Side-chain swaps in a nanobody against a PIN domain protein

The target was a PIN domain-containing protein from Bacteroidales.

Target sequence: MKNSYLLDTHILIWLLDDDDRLSKNIREDIDYFQHLYLVSVESLREIVILQSLNKLSFNRTLDDIVSGLQERMIDIIPTQTNHIRALKNLPVPKINGKTHEEPFDRLLIAQAIADKHILISSDAKFPFYKEYGLHLLVNEK

Starting nanobody, numbered sequentially along the chain: DVQLVESGGGLVQPGGSLRLSCAASESIFNLPVVAWYRQGPGEQRELVAVIRNDGRTYYADSVKGRFTISRDNAKNMVYLLMSNLRPEDTAVYYCNRGPRGPWGQGTQVTVSS

Folding the sequences together gives this model.
């Protein structure tokens, strides 16, 4: 069965900026087209929103981001109603006594679960979603 | 695991053409990526061309416009058609499913005037 990998927003940023926080093996696999790699349109929306609020030091324009993804054969996938339904039904875990209330993160997780993608992330909160069906590739240096 | 075996190398004059073949031990229909790499004398192995199972291709800048990668799923073959060959194309050529091994024996291409 084919493996498709969904990048979280930080993985996308680190990929495009050649940032060392993206592990060498994952970068090599992406650069050498090892698997089907995907980015959610929601990650693009998150970047644009944070840039407009001056809360992100990532300086690429939307056109540059899209061109960079195209060069790497990374497909941009849309948000559909089944992803929103998955989000509605996604339990909210308590992590260190606090609920995880990150709306962009939870939508990406829901999309990965609904479409059966492996989510690539370094976020320490995402492993708590494995019991709800998330398949996770942890980005570690 | 699918084995990939390279063939079709040889000695050719500058400006000449060769077609390399990559024969798979099993159906390549389920392989999302097949790629050609090359390693010249004293050099690191480099990516040359990629073909995906959806038909999309990638070429290194050094070979764009001169090389064409193709696949024939019915024959379990991937090909690299090399045209307008230059001495710097001299290398052992490998086909593989990714950047890490195992690597086959490869096929030698030598471009010499």
């Amino acid at each position: 069965m084919k493996n498709s990998y969904l990048l979280d927003t930080h993985i996308l940023i680190w990929l495009l900026d050649d940032d060392d926080r993206l592990s060498k093996n994952i970068r090599e696999d992406i650069d050498y087209f090892q698997h089907l790699y995907l980015v959610s349109v929601e990650s693009l929306r998150e970047i644009v929103i944070l840039q407009s609020l001056n809360k992100l030091s990532f300086n690429r324009t939307l056109d540059d981001i899209v061109s960079g993804l195209q060069e790497r054969m990374i497909d941009i996938i849309p948000t559909q109603t089944n992803h929103i339904r998955a989000l509605k039904n996604l339990p909210v875990p308590k992590i260190n006594g606090k609920t995880h209330e990150e709306p962009f993160d939870r939508l990406l997780i829901a999309q990965a679960i609904a479409d059966k993608h492996i989510l690539i992330s370094s976020d320490a909160k995402f492993p708590f979603y494995k019991e709800y069906g998330l398949h996770l590739l942890v980005n570690e240096k | 695991d699918v084995q990939l075996v390279e063939s079709g190398g040889g000695l050719v004059q500058p400006g000449g053409s060769l077609r390399l073949s990559c024969a798979a031990s099993e159906s390549i229909f389920n392989l999302p990526v097949v790629a050609w790499y090359r390693q010249g004398p004293g050099e690191q192995r480099e990516l040359v061309a990629v073909i995906r199972n959806d038909g999309r291709t990638y070429y290194a800048d050094s070979v764009k416009g001169r090389f064409t990668i193709s696949r024939d799923n019915a024959k379990n073959m991937v090909y690299l058609l090399m045209s307008n060959l230059r001495p710097e194309d001299t290398a052992v050529y490998y086909c593989n499913r990714g950047p890490r091994g195992p690597w086959g024996q490869g096929t030698q291409v030598t471009v010499s005037s």

Every structure and outcome here was predicted by computation, and none rests on a binding measurement.

The first candidate swapped the nanobody's valine 50 to phenylalanine and arginine 100 to tyrosine. Val50, in CDR2, lay against the target's Phe33, and Arg100, in CDR3, formed salt bridges with the target's Glu28 and Asp29. The predicted verdict was an impaired binder. No reliable pose emerged, perhaps because tyrosine lacks the charge to pair with those acids, or because phenylalanine crowded its neighbours. The starting sequence remained the working design.

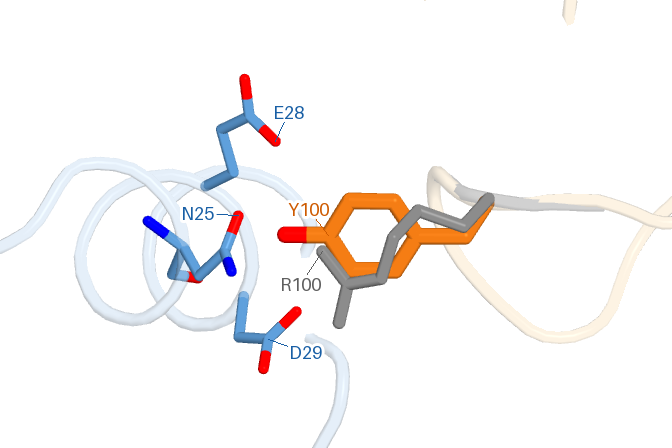
Arginine 100 to tyrosine, overlaid on the earlier pose near target Asn25, Glu28 and Asp29, with the old side chain gray, the new one orange and target residues blue. In every panel, a dashed line is a polar contact in that particular model; only those that persist from model to model count as bonds in the text.

Next, in CDR3, came glycine 98 to serine and proline 99 to valine. Gly98 grazed the target's Gln34, while Pro99 rested on its Tyr32 and Gln34. Together the swaps made predicted binding weaker, and the complex could not be placed with confidence. Glycine and proline both have unusual backbone preferences, so the loop may have changed shape.

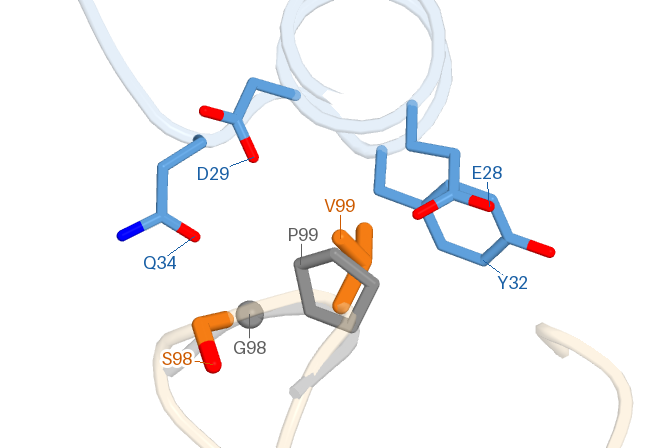
Glycine 98 to serine and proline 99 to valine, overlaid on the earlier pose beside target Glu28, Asp29, Tyr32 and Gln34.

The third candidate changed tyrosine 58 to arginine and glycine 98 to aspartate. Tyr58, in CDR2, leaned on the target's Phe33, and Gly98 only brushed its Gln34. For this variant, predicted binding improved greatly, and it became the working design.

Arg58 lay along the target's Glu71 and Met73 and hydrogen-bonded to the Glu71 backbone, while Asp98 settled against Gln34. The nanobody's Arg97 gained a backbone hydrogen bond to Gln34, and its Arg100 now pressed on Glu28 and Tyr32, although framework residues Tyr37 and Leu47 lost touch with that target tyrosine. A long, positive side chain plausibly suited the acidic surroundings of Glu71, but either swap could have driven the gain.

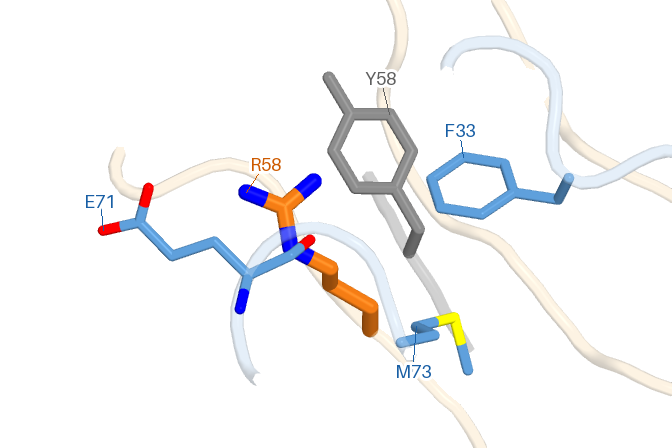
Tyrosine 58 to arginine, with target Phe33, Glu71 and Met73.

From there, proline 32 went to leucine and arginine 58 to lysine. Pro32, in CDR1, skimmed the target's Gln34, and Arg58 held its Glu71 and Met73. When introduced together, the swaps had essentially no effect on predicted binding. Leu32 reached the target's His35, and the nanobody's Asn30 gained a backbone hydrogen bond to the target's Lys2, while Lys58 kept only its packing on Glu71. Gains and losses may have cancelled, and the working design stayed as it was.

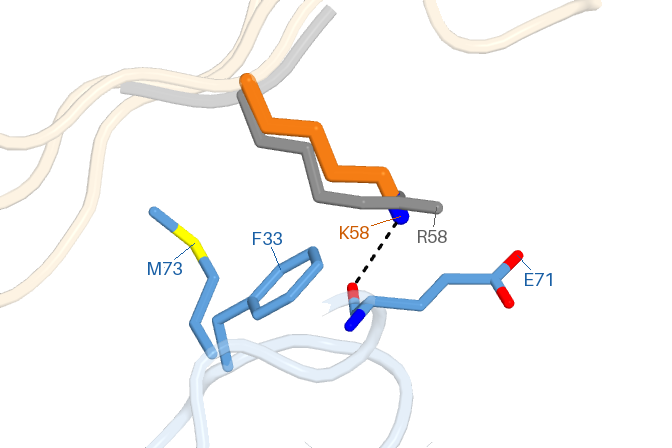
Arginine 58 to lysine, with target Phe33, Glu71 and Met73.

Then, in CDR2, arginine 52 became methionine and arginine 56 became glycine. Arg52 hydrogen-bonded to the target's backbone at Phe33 and His35 and lay against Met73; Arg56 formed a salt bridge with the target's Asp75. In the modelled complex this was a strongly affinity-reducing change, with no dependable pose. Neither new side chain can donate hydrogen bonds or carry a charge, which probably explained the loss.

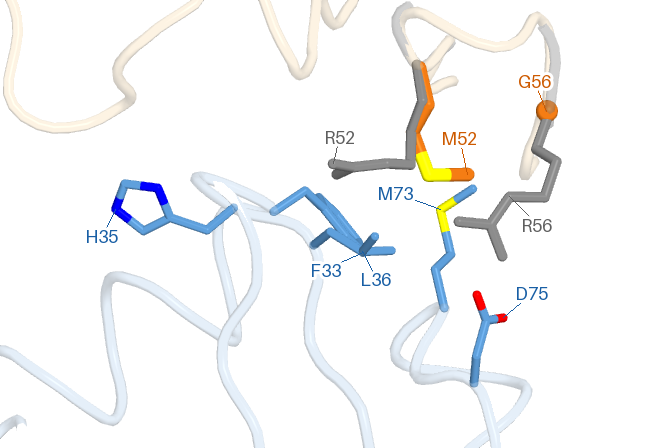
Arginine 52 to methionine and arginine 56 to glycine, overlaid on the earlier pose near target Phe33, His35, Leu36, Met73 and Asp75.

The sixth candidate carried aspartate 98 to serine and arginine 100 to lysine. Asp98 sat against the target's Gln34, and Arg100 paired with its Glu28 and Asp29 while touching Tyr32. The computed verdict was a badly impaired binder, whose position was uncertain. Lysine kept the charge but lacked arginine's broad, flat guanidinium group, which may have mattered for spanning neighbouring acids. Losing the aspartate could also have contributed.

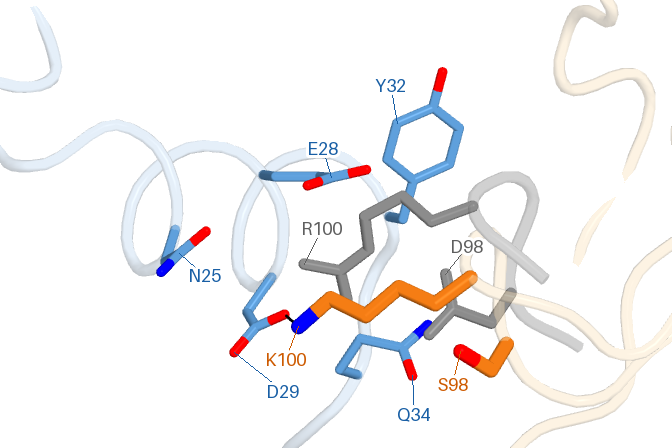
Aspartate 98 to serine and arginine 100 to lysine, with target Asn25, Glu28, Asp29, Tyr32 and Gln34.

The following pair was valine 33 to isoleucine and arginine 52 to lysine. Val33, in CDR1, touched the target's Phe33, and Arg52 bonded to the target backbone there and at His35. These swaps made predicted binding much weaker and left no convincing arrangement. Lysine may have been unable to reproduce arginine's spread of hydrogen bonds, or isoleucine may have been too bulky beside the phenylalanine ring.

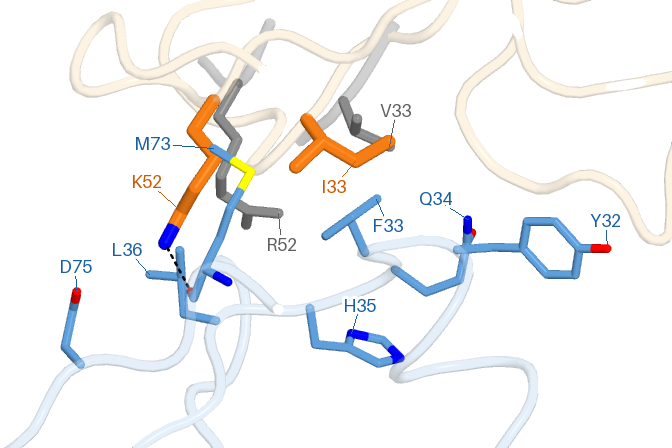
Valine 33 to isoleucine and arginine 52 to lysine, with target Tyr32 through Leu36, Met73 and Asp75.

Back in CDR3, proline 99 changed to phenylalanine and arginine 100 to glycine. Pro99 rested on the target's Tyr32, and Arg100 engaged that ring along with Glu28 and Asp29. For this variant, binding was expected to deteriorate sharply. The model found no secure pose. Glycine left the acids without a partner, a likely cause, so little could be learned about phenylalanine itself.

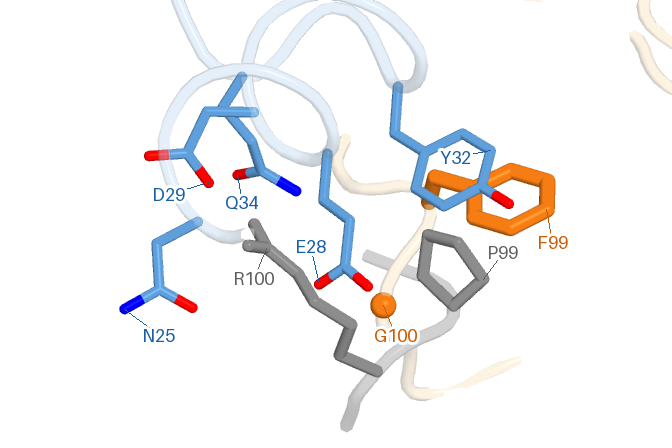
Proline 99 to phenylalanine and arginine 100 to glycine, with target Asn25, Glu28, Asp29, Tyr32 and Gln34.

The ninth candidate combined threonine 57 to isoleucine with arginine 100 to asparagine. Thr57, in CDR2, had only glancing contact with the target's Met73, whereas Arg100 was salt-bridged to its Glu28 and Asp29. When introduced into the working design, the pair severely impaired predicted binding, and the pose became unreliable. Asparagine is polar but short and neutral, so it probably could not stand in for arginine.

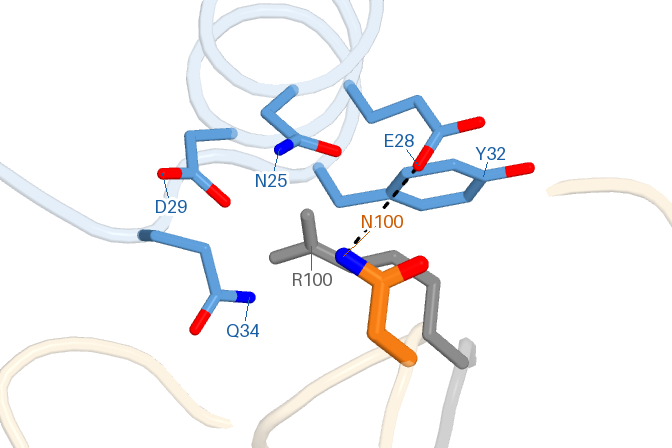
Arginine 100 to asparagine, with target Asn25, Glu28, Asp29, Tyr32 and Gln34.

After that came arginine 52 to glycine and arginine 56 to proline. The former had bonded to the target's backbone and touched Met73, and the latter had paired with its Asp75. For the complex, the change was predicted to reduce affinity greatly, and no trustworthy structure resulted. The swaps removed the groups behind those polar contacts and may also have distorted CDR2.

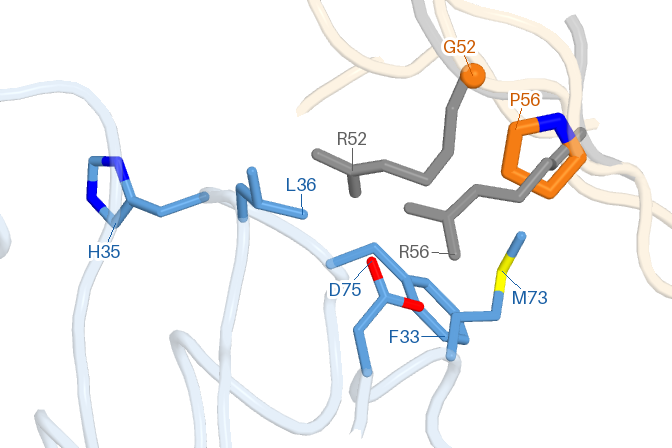
Arginine 52 to glycine and arginine 56 to proline, overlaid on the earlier pose near target Phe33, His35, Leu36, Met73 and Asp75.

Another candidate took arginine 97 to isoleucine and arginine 100 to lysine. Arg97, in CDR3, had a backbone hydrogen bond to the target's Gln34, and Arg100 lay against its Glu28, Asp29 and Tyr32. The predicted verdict was a much poorer binder, without a settled pose. Lysine at 100 had now fared badly with different partner swaps, suggesting that charge alone was insufficient there, though it was never tested by itself.

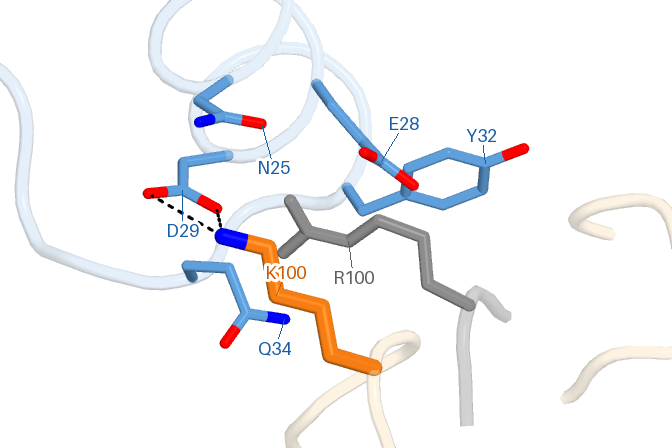
Arginine 100 to lysine, with target Asn25, Glu28, Asp29, Tyr32 and Gln34.

The twelfth candidate swapped arginine 56 to glutamate and arginine 58 to lysine. Arg56 was paired with the target's Asp75, and Arg58 with its Glu71 and Met73. This made computed binding far weaker, with no credible placement. Since lysine at 58 had been tolerated earlier, the likelier cause was glutamate, which would put a negative charge opposite Asp75.

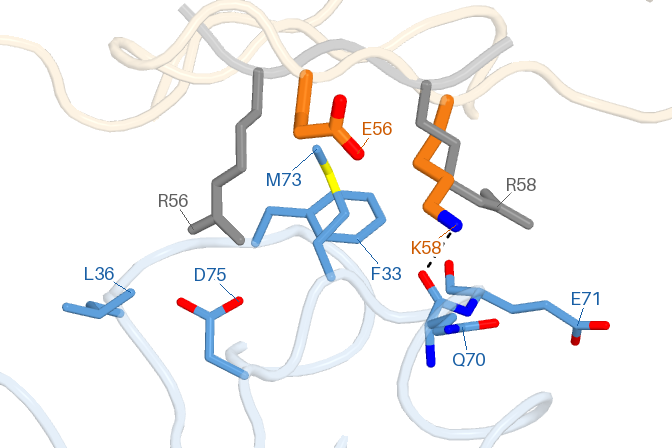
Arginine 56 to glutamate and arginine 58 to lysine, with target Phe33, Leu36, Gln70, Glu71, Met73 and Asp75.

Next were proline 32 to phenylalanine and arginine 58 back to tyrosine. Pro32 hardly met the target's Gln34, while Arg58 touched its Met73 and hydrogen-bonded to the Glu71 backbone. For this variant, predicted binding deteriorated. Phe32 spread across the target's Gln34, His35 and Leu36, and Tyr58 still lay on Glu71 and Met73, but without the hydrogen bond. The added packing may not have compensated for giving up the positive side chain at 58.

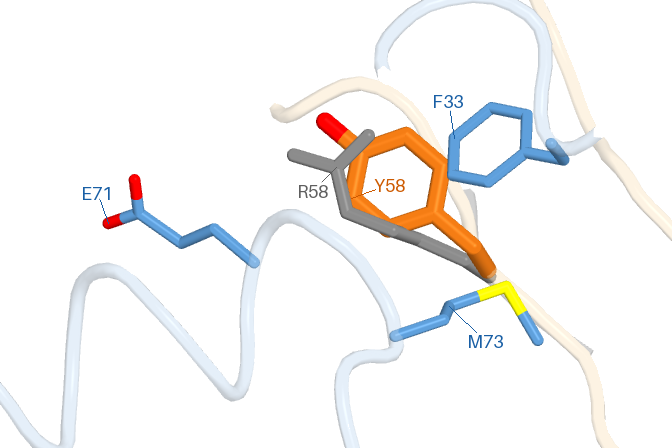
Arginine 58 to tyrosine, with target Phe33, Glu71 and Met73.

Then proline 32 became tyrosine and aspartate 98 returned to glycine. Both old residues bordered the target's Gln34, the proline loosely and the aspartate more closely. Introduced together, the swaps greatly impaired modelled binding and gave no well-defined pose. Those modest contacts did not explain so large a drop; a change in loop shape was one possibility.

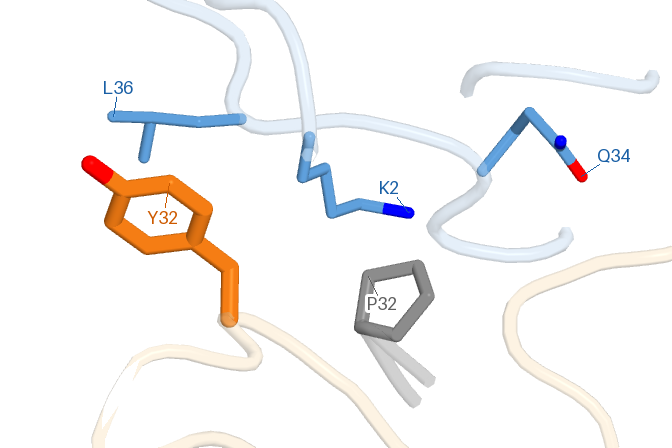
Proline 32 to tyrosine, with target Lys2, Gln34 and Leu36.

The fifteenth candidate changed valine 33 to alanine and arginine 97 to tyrosine. Val33 sat against the target's Phe33, and Arg97 made its backbone hydrogen bond to the target's Gln34. In the complex, this was predicted to be an affinity-enhancing change, and it became the working design. Ala33 only grazed Phe33, and Tyr97 kept the hydrogen bond. With nothing new formed, the contacts left the gain unexplained.

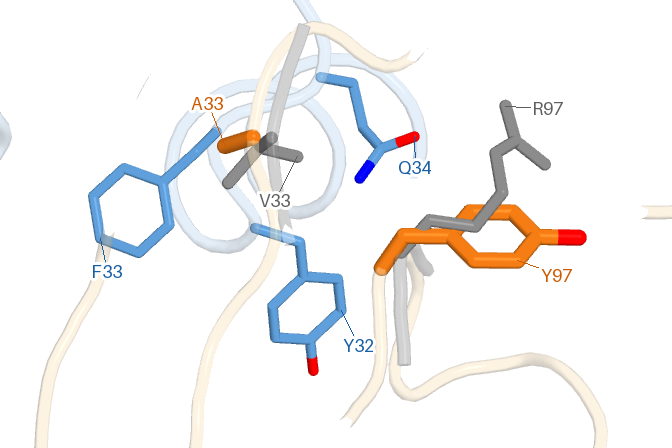
Valine 33 to alanine and arginine 97 to tyrosine, with target Tyr32, Phe33 and Gln34.

On that background, arginine 58 went to lysine and proline 99 to isoleucine. Arg58 engaged the target's Glu71 and Met73, and Pro99 rested on its Tyr32. The computed verdict was an improved binder, and these swaps were carried forward too.

Lys58 now lay against the target's Phe33 and Met73. Ile99 touched Glu28, Tyr32 and Gln34 and made a backbone hydrogen bond to Gln34, as the nanobody's Tyr97 lost its own and Asp98 eased away. Elsewhere, the nanobody's Pro32 reached the target's Leu36, its Tyr37 regained Tyr32, and its Arg100 traded packing on Glu28 for a hydrogen bond to the Asn25 backbone. Isoleucine, which unlike proline has a backbone NH, may have fitted this surface more fully. Valine there had fared worse in an earlier background, however, and neither swap was isolated.

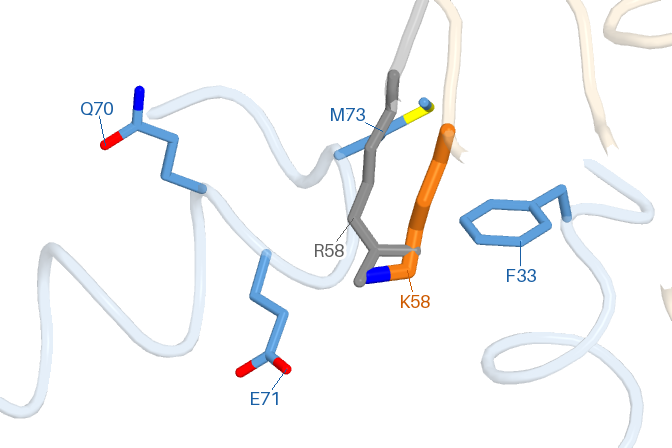
Arginine 58 to lysine, with target Phe33, Gln70, Glu71 and Met73.

A further candidate swapped alanine 33 to proline and aspartate 98 to valine. Ala33 made only light contact with the target's Phe33, as did Asp98 with its Gln34. The pair made predicted binding much weaker, and no firm pose was found. Such faint contacts could not account for that, but proline and branched valine may have strained the nanobody's backbone.

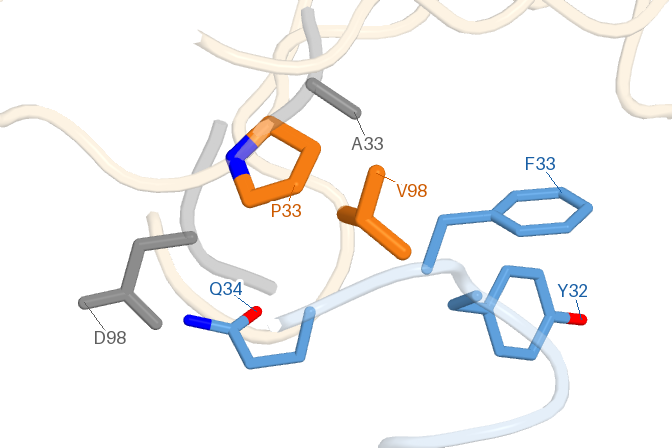
Alanine 33 to proline and aspartate 98 to valine, with target Tyr32, Phe33 and Gln34.

The best design overall was therefore the sixteenth candidate, which differed from the start by Ala33, Lys58, Tyr97, Asp98 and Ile99. It was predicted to bind far better than the starting nanobody, with a confidently modelled interface.

Final sequence: DVQLVESGGGLVQPGGSLRLSCAASESIFNLPAVAWYRQGPGEQRELVAVIRNDGRTKYADSVKGRFTISRDNAKNMVYLLMSNLRPEDTAVYYCNYDIRGPWGQGTQVTVSS

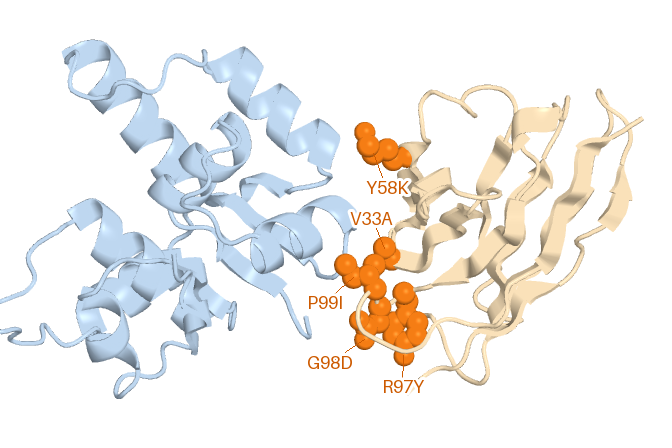
The whole final complex, with the target pale blue, the nanobody pale orange and the side chains that differ from the start as orange spheres.

So what did this target want? The predictions favored a nonpolar centre flanked by positive charges. The nanobody's Tyr37, Leu47, Val50 and Ile99 covered the target's Tyr32 and Phe33, while Pro32 met its His35 and Leu36. On one side, arginine at 100 paired with the target's helical Glu28 and Asp29. On the other, arginine at 56 paired with the target's Asp75, and arginine at 52 bonded to the target backbone, finally at Met73. Position 58 did best with a long, positive side chain, lysine or arginine, and the favored supporting residues were a small alanine at 33, tyrosine at 97 and aspartate at 98.

The predictions argued against replacing Arg52, Arg56 or Arg100, including with lysine at 52 or 100, and against an acid facing the target's Asp75. Candidates with an aromatic ring at 32, or without the aspartate at 98 once it was in place, also lost ground. Because every swap came with a partner, these preferences were inferred from combinations, and whether any of these nanobodies really binds remained unknown.